# Editing a minibinder against a Micromonospora TIR domain

The surface this binder covers lies on a TIR domain-containing protein from Micromonospora. It is made of several loops, the end of a helix and short stretches of strand, with hydrophobic side chains lying among charged ones. The binder is a helical miniprotein of 73 residues.

Target sequence: MNAFVSYSRRDNPLGRLAEIEALLSRIDTIYIDDLHHPLDVDRHVAVIAALDAADAFIAVASPHYPQTPWTRYEVKEAARRGLPLLLLTETDAIRSARYDELLPSCDRDSLTPQATIATA

Starting binder sequence: MTEAERRRAEKILREFLKALEFVVEDEPPHAPAFRKEFLKNNEDFFRANPEAKEEFERVFRELYRRYLEEQKQ

This is the structural model for those sequences.
């Protein structure tokens, strides 16, 4: 399996990313941009190439994950490719993820009132 | 269904099977819960592609049976 690892930089310093790399060491190939990014390559180019090579998308669960432009972009591109969406939970377990779990509305700038949420 | 749609569905199924195989091999006791969640989270794909659903379920049963047989050793 060749996995693209998506994460919030706010929540995942290099030490945590090294731990994640070790947790996922049984996967044949993983891409963690801050650890594996080629020098002097545009981030957008590197991310697209890594997504094109991927067989799976792993989102790292963290408080700020859904709020960054890069993670939102990555989720949309993974879903558009039909990649299996997986979640590395805060307890370091792998689960299946929903698209809307990874890409919710922005809370602060929501255009939809939350006070009248209908049952799902 | 067009030939292009069939090829896309087959590609997606191969990727789905790689994820399933990884979970069954890495965390076998979690595999039944993963299968259930994955089928639910991708229900639109599997509804549109019933042959892919049959193959996904067949592969799960085969891999999970191997795990259970290994537990007897």
């Amino acid at each position: 399996m060749n996995a693209f690892v998506s994460y919030s930089r706010r929540d995942n310093p290099l030490g945590r990313l090294a731990e994640i790399e070790a947790l996922l060491s049984r996967i044949d190939t993983i891409y963690i941009d801050d650890l594996h990014h080629p020098l002097d390559v545009d981030r957008h180019v590197a991310v697209i190439a890594a997504l094109d090579a991927a067989d799976a998308f792993i989102a790292v669960a963290s408080p700020h994950y859904p709020q960054t432009p890069w993670t939102r972009y990555e989720v949309k591109e993974a879903a558009r490719r039909g990649l299996p969406l997986l979640l590395l939970t805060e307890t370091d377990a792998i689960r299946s993820a929903r698209y809307d779990e990874l890409l919710p509305s922005c809370d602060r700038d929501s255009l939809t009132p939350q006070a009248t949420i209908a049952t799902a | 269904m067009t030939e292009a749609e069939r090829r896309r569905a087959e590609k997606i199924l191969r990727e789905f099977l790689k994820a399933l195989e990884f979970v069954v091999e890495d965390e076998p006791p979690h595999a039944p819960a993963f299968r259930k969640e994955f089928l639910k989270n991708n229900e639109d794909f599997f509804r549109a592609n019933p042959e892919a659903k049959e193959e996904f379920e067949r592969v799960f049963r085969e891999l999970y049976r191997r795990y259970l047989e290994e537990q007897k050793q």

In the starting model, the binder's first helix runs from target R80 and G82, past D55 and P84, to M1, R26 and I27. Its second helix covers target P84, L86 and the stretch from I94 to R98.

All structures and binding effects here are computed, and only experiments could confirm them. Each trial makes one edit to the working design, meaning the best design so far, and is compared with it.

## Trial 1: E to D at position 27

What does shortening an acidic side chain in a binder loop do?

Prediction: The edit improves predicted binding and is carried forward. Binder E27 only grazes target A93 and I94, and D27 makes no lasting contact. Elsewhere, binder E15 no longer holds its negative charge close to target D55. Less repulsion may contribute, though the contacts do not show how a distant edit would bring that about.

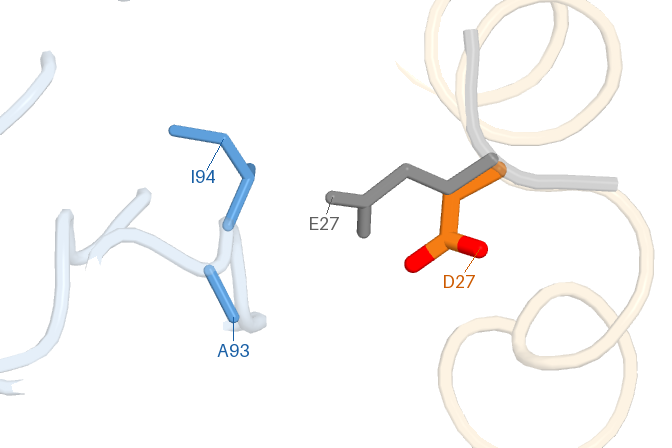
E to D at position 27, with the old side chain in gray, the new one in orange, and target A93 and I94 in blue. The close-ups each come from a single predicted structure, whose polar contacts are dashed; only those that persist from model to model count as bonds in the text.

## Trial 2: F to W at position 22

How does a larger aromatic ring fare here in the first helix?

Prediction: Modelled binding is greatly reduced, so F22 stays. The phenylalanine rests against target M1, R26 and I27. Tryptophan keeps M1 and I27 but trades R26 for I94, and the binder shifts on the target. The double ring may be too bulky for the original fit.

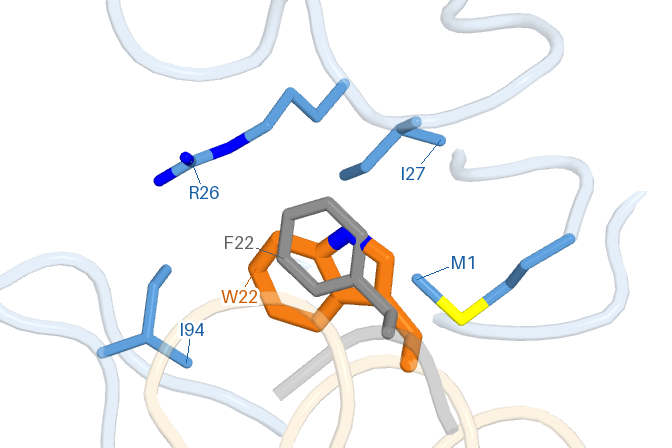
F to W at position 22, with target M1, R26, I27 and I94.

## Trial 3: D to F at position 26

What happens when a ring replaces an acid at the end of the first helix?

Prediction: Predicted binding is essentially unchanged, and D26 is kept. Its salt bridge to target R26 gives way to hydrophobic contact with target L23 and I94. Binder F22 moves from target R26 to I94, binder K18 gains target M1, and binder E15 again approaches the like charge of target D55. The gains and losses plausibly cancel.

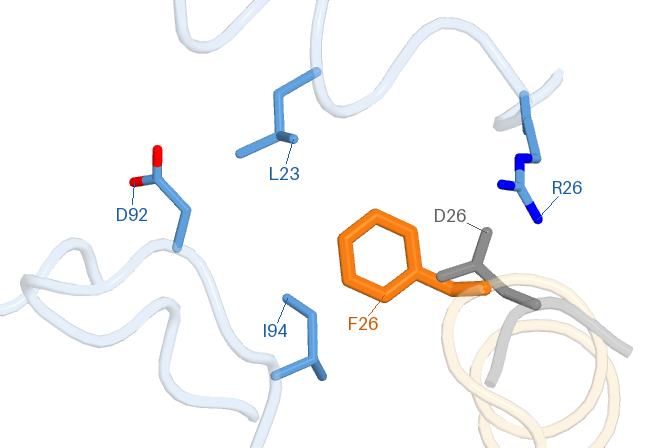
D to F at position 26, with target L23, R26, D92 and I94.

## Trial 4: R to D at position 65

Does reversing a charge in the third helix matter?

Prediction: Computed binding stays about the same, and the edit is set aside. Neither side chain has a stable contact with the target, which probably explains the indifference.

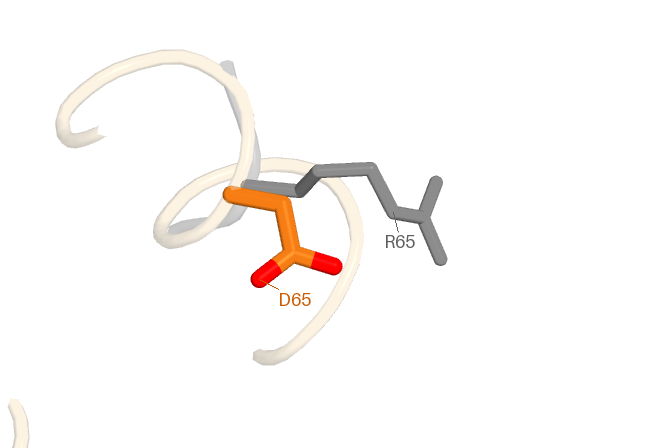
R to D at position 65, with no target residue near enough to draw.

## Trial 5: A to M at position 19

What does a longer hydrophobic side chain do midway along the first helix?

Prediction: It sharply reduces predicted binding, so A19 remains. The alanine's methyl group sits against target P84, whereas the methionine variant cannot be placed reliably on the target. The helix probably lies too close to the proline to leave room for a long side chain.

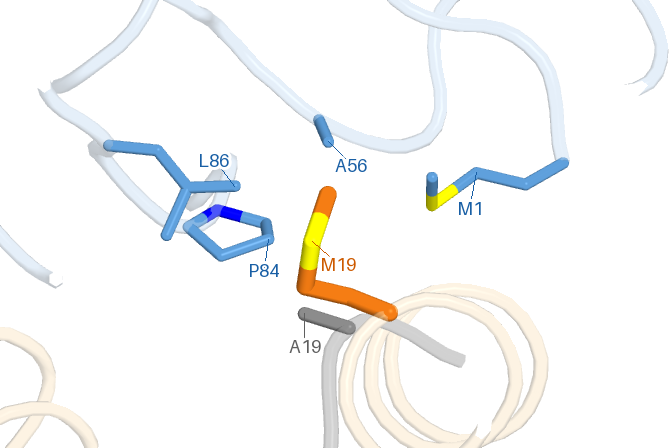
A to M at position 19, with target M1, A56, P84 and L86.

## Trial 6: I to Y at position 12

How does the first helix take an aromatic ring in place of a branched side chain?

Prediction: Expected binding is much reduced, and I12 is retained. Isoleucine lies on target G82, where the lack of a side chain allows a close approach. Tyrosine touches both G82 and R81 of the target, but binder R8 loses its hydrogen bond to the backbone of target R80. The ring may disturb how this end of the helix sits.

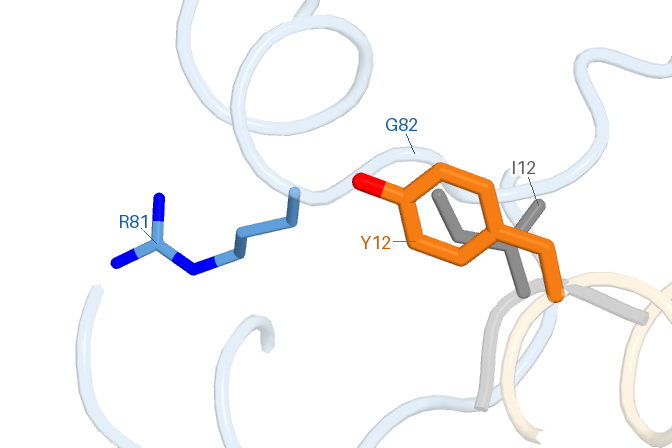
I to Y at position 12, with target R81 and G82.

## Trial 7: I to S at position 12

What about a small polar residue at the same place?

Prediction: Predicted binding is greatly reduced, so I12 stays again. Serine only brushes target G82, and the bond from binder R8 to target R80 disappears here too. Since a larger and a smaller residue share this result, isoleucine's size and hydrophobic shape seem to help position R8.

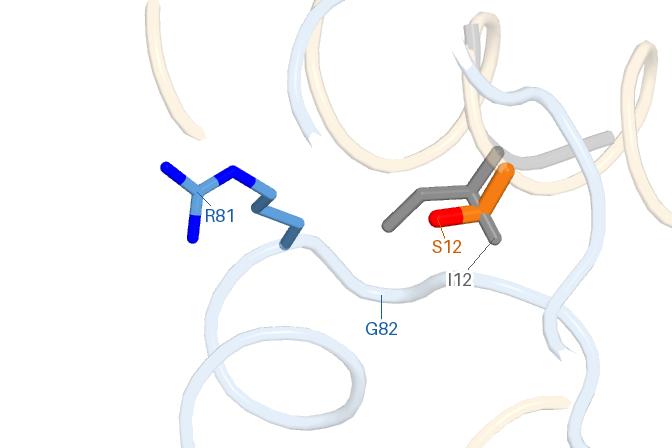
I to S at position 12, with target R81 and G82.

## Trial 8: F to M at position 16

What follows when a flexible side chain replaces a ring in the first helix?

Prediction: A large reduction in modelled binding follows, and F16 is kept. Phenylalanine presses against target P84, while the methionine variant has no dependable bound arrangement. Aromatic faces pair well with proline rings, so hydrophobicity alone may not be enough here.

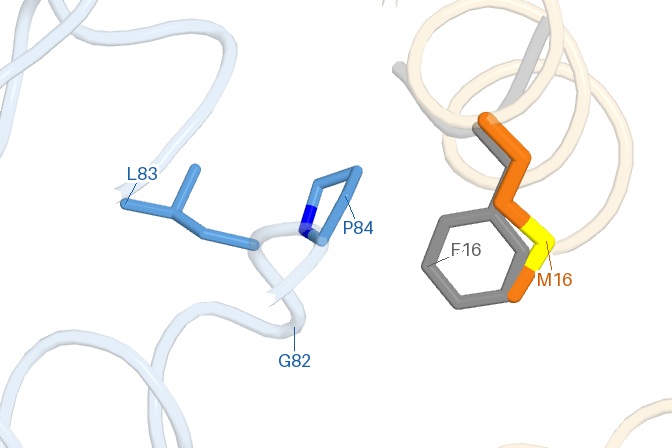
F to M at position 16, with target G82, L83 and P84.

## Trial 9: E to I at position 15

How does a branched hydrophobic residue fare in place of this first-helix acid?

Prediction: Computed binding is strongly reduced, and the edit is dropped. Binder E15 lies against target D55 and P84. With isoleucine, the binder's placement becomes uncertain. Branching next to the backbone may crowd this spot, and a nonpolar group is a poor neighbour for an aspartate.

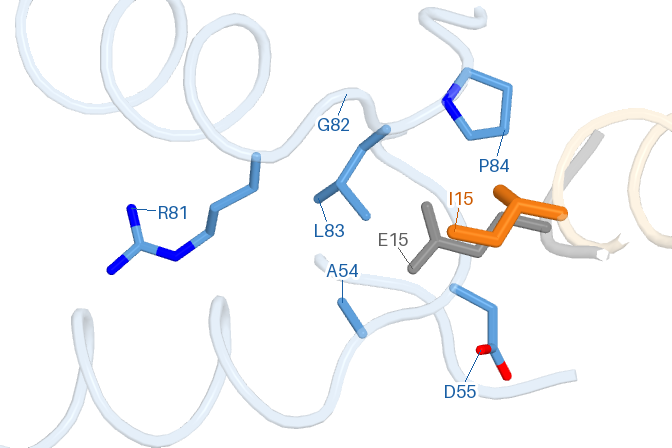
E to I at position 15, with target A54, D55 and R81 through P84.

## Trial 10: R to W at position 8

What does swapping a positive charge for a large ring do early in the first helix?

Prediction: The swap greatly reduces predicted binding, so R8 remains. Arginine donates a hydrogen bond to the backbone of target R80, near a helix end where carbonyl groups tend to be exposed. Tryptophan instead meets target V45, with the binder docked differently. This suggests that the arginine helps set the binder's orientation.

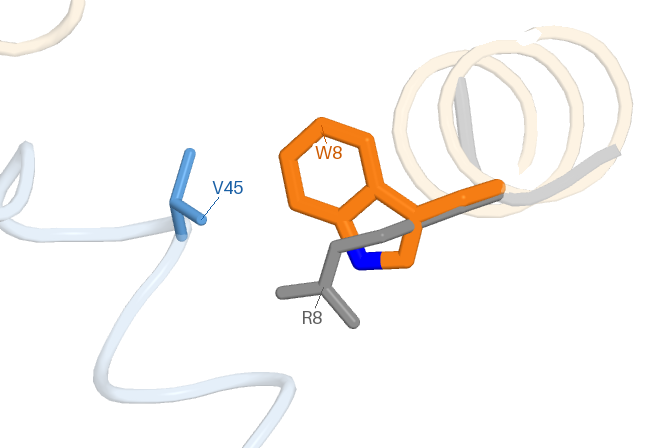
R to W at position 8, with target V45 and the old binder laid onto the new pose.

## Trial 11: D to L at position 26

How does an aliphatic side chain compare with the acid ending the first helix?

Prediction: Modelled binding is about level, and D26 stays. Leucine gives up the salt bridge to target R26 and touches target I94. Binder F22 also trades target R26 for I94, binder K18 reaches target M1, and binder E37 hydrogen bonds to the backbone of target S96. As with phenylalanine, new contacts appear to offset the lost charge pair.

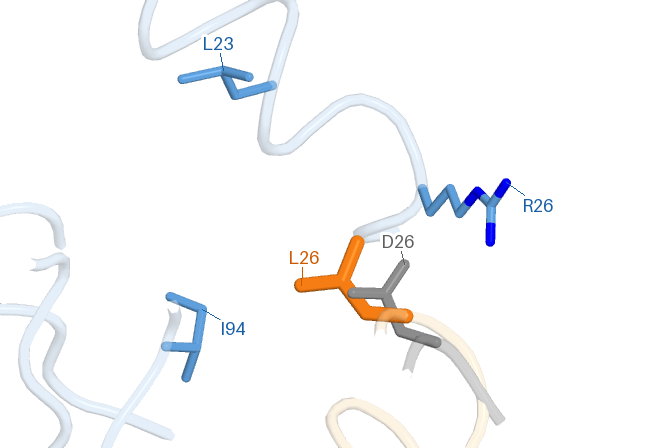
D to L at position 26, with target L23, R26 and I94.

## Trial 12: P to G at position 28

What is the effect of a more flexible backbone where the second helix begins?

Prediction: Predicted binding is severely reduced, so P28 is retained. The proline has no persistent target contact, yet the glycine variant finds no convincing position on the target. Contacts do not explain this. Proline may brace the turn between the two binding helices, which glycine would loosen.

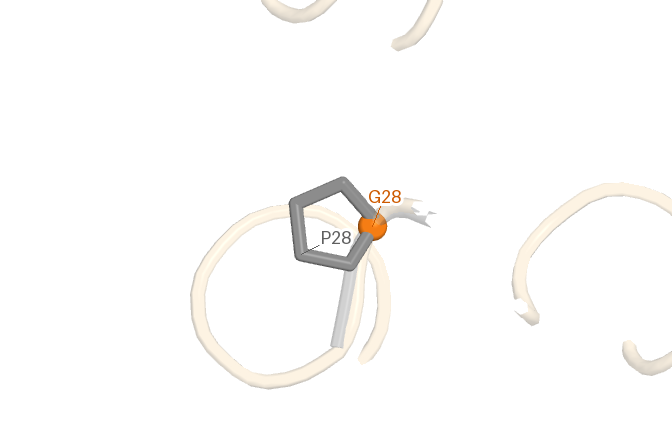
P to G at position 28, with the variant laid onto the earlier design's pose and no target residue near enough to draw.

## Trial 13: E to S at position 15

How does a small polar residue fare in place of this first-helix acid?

Prediction: Computed binding is improved, and S15 joins D27 in the working design. Serine keeps the contacts with target D55 and P84, while binder K18 gains one with target M1. It removes a negative charge from the neighbourhood of D55, but so does isoleucine, so its small size or polarity probably matters as well.

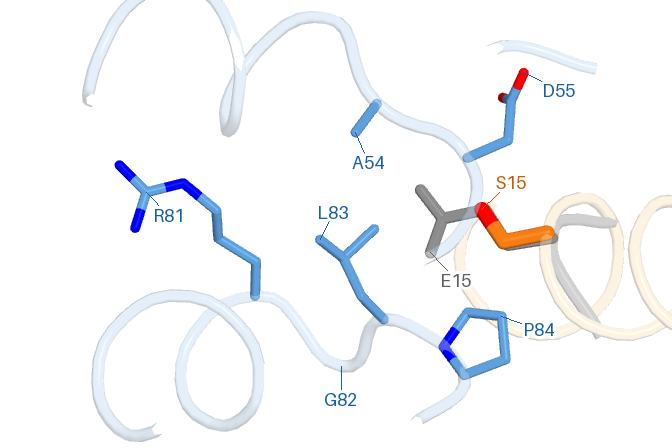
E to S at position 15, with target A54, D55 and R81 through P84.

## Trial 14: E to L at position 25

What happens when an acid late in the first helix becomes hydrophobic?

Prediction: The edit leaves expected binding roughly unchanged and is not adopted. Binder E25 has a backbone hydrogen bond with target R26, whereas L25 makes no consistent contact. That bond appears to contribute little.

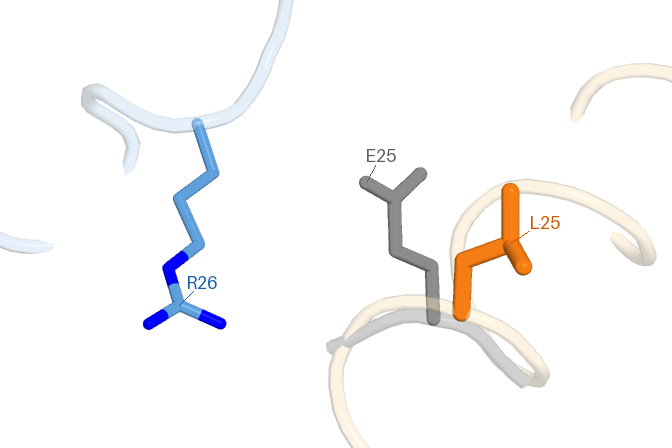
E to L at position 25, with target R26.

## Trial 15: F to L at position 34

What does a smaller hydrophobic side chain do in the second helix?

Prediction: Predicted binding is reduced, so F34 stays. Its ring spans target L86, R95 and S96, while leucine reaches only R95. Binder F22, V23 and E37 pick up target I94, L86 and R95 respectively, and binder E25 loses its bond with target R26. These scattered gains apparently cannot replace a broad ring lying across the strands.

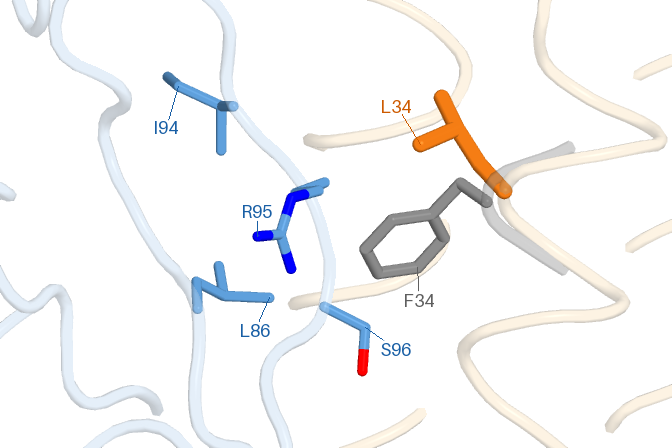
F to L at position 34, with target L86, I94, R95 and S96.

## Trial 16: K to I at position 18

What comes of exchanging this first-helix lysine for an uncharged, branched residue?

Prediction: Modelled binding is heavily reduced, and K18 is kept. Lysine lies along target M1 and D55 and forms a salt bridge with the latter. The isoleucine variant yields no trustworthy complex. Losing the charge pair is a likely cause, although the change of shape may also count.

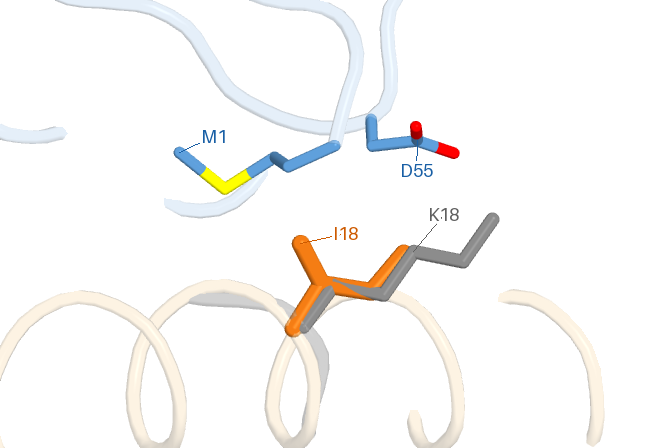
K to I at position 18, with target M1 and D55 and the variant laid onto the earlier design's pose.

## Trial 17: F to W at position 38

How does a larger aromatic ring fare in the second helix?

Prediction: It greatly reduces predicted binding, so F38 remains. Tryptophan keeps phenylalanine's contacts with target P84 and S96 and adds L86. Binder E37 also gains a salt bridge to target R95, and binder N41 a hydrogen bond to the backbone of target S96. These added contacts do not explain the result, though strain from the larger ring is one possibility.

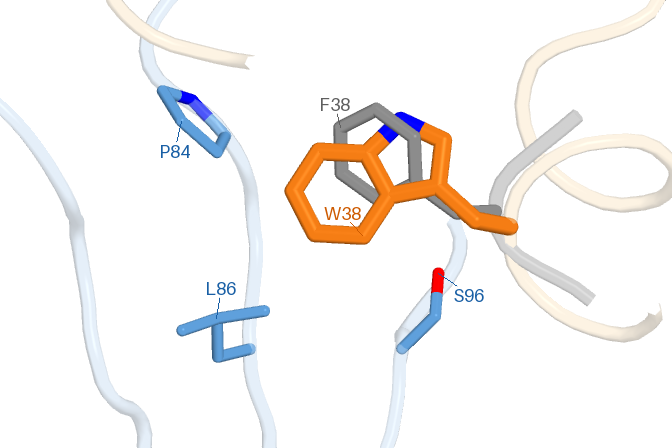
F to W at position 38, with target P84, L86 and S96.

## The resulting design: E to D at position 27 and E to S at position 15

The best design carries these two edits. Its predicted binding is greatly improved over the start, and its interface is modelled with confidence.

Final binder sequence: MTEAERRRAEKILRSFLKALEFVVEDDPPHAPAFRKEFLKNNEDFFRANPEAKEEFERVFRELYRRYLEEQKQ

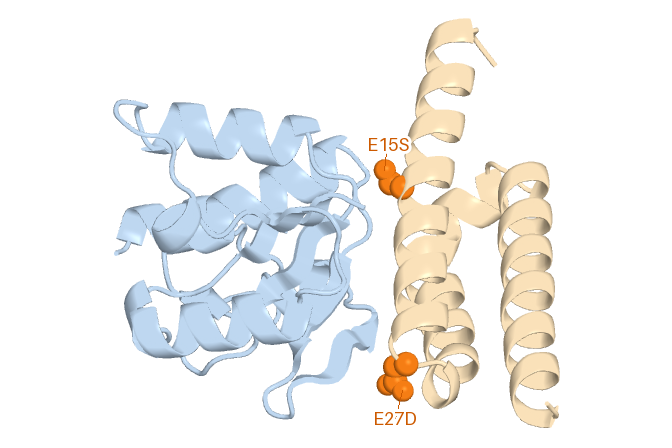
The whole final complex, with the target in pale blue, the binder in pale orange and the changed side chains, S15 and D27, as orange spheres.

## What this target wants from a binder

The predictions favor a close hydrophobic fit around target P84, with a small alanine at binder position 19 and phenylalanines at 16 and 38. They also favor phenylalanine at 22, against target M1, R26 and I27, and at 34, across the target's strands. Isoleucine at binder position 12 suits target G82, alongside an arginine at 8 that reaches the backbone of target R80.

Near target D55, the preferred binder residues are a lysine at 18 and a small, neutral, polar serine at 15. At the binder's turn, the models favor aspartate at 27 and proline at 28, although neither holds on to the target. Binder positions 25, 26 and 65 tolerate the replacements tried.

The predictions argue against enlarging binder residues 12, 19, 22 or 38, shrinking 12, giving up the rings at 16 or 34, placing a branched hydrophobic residue at 15, putting glycine at 28, or trading the positive side chains at 8 and 18 for hydrophobic ones.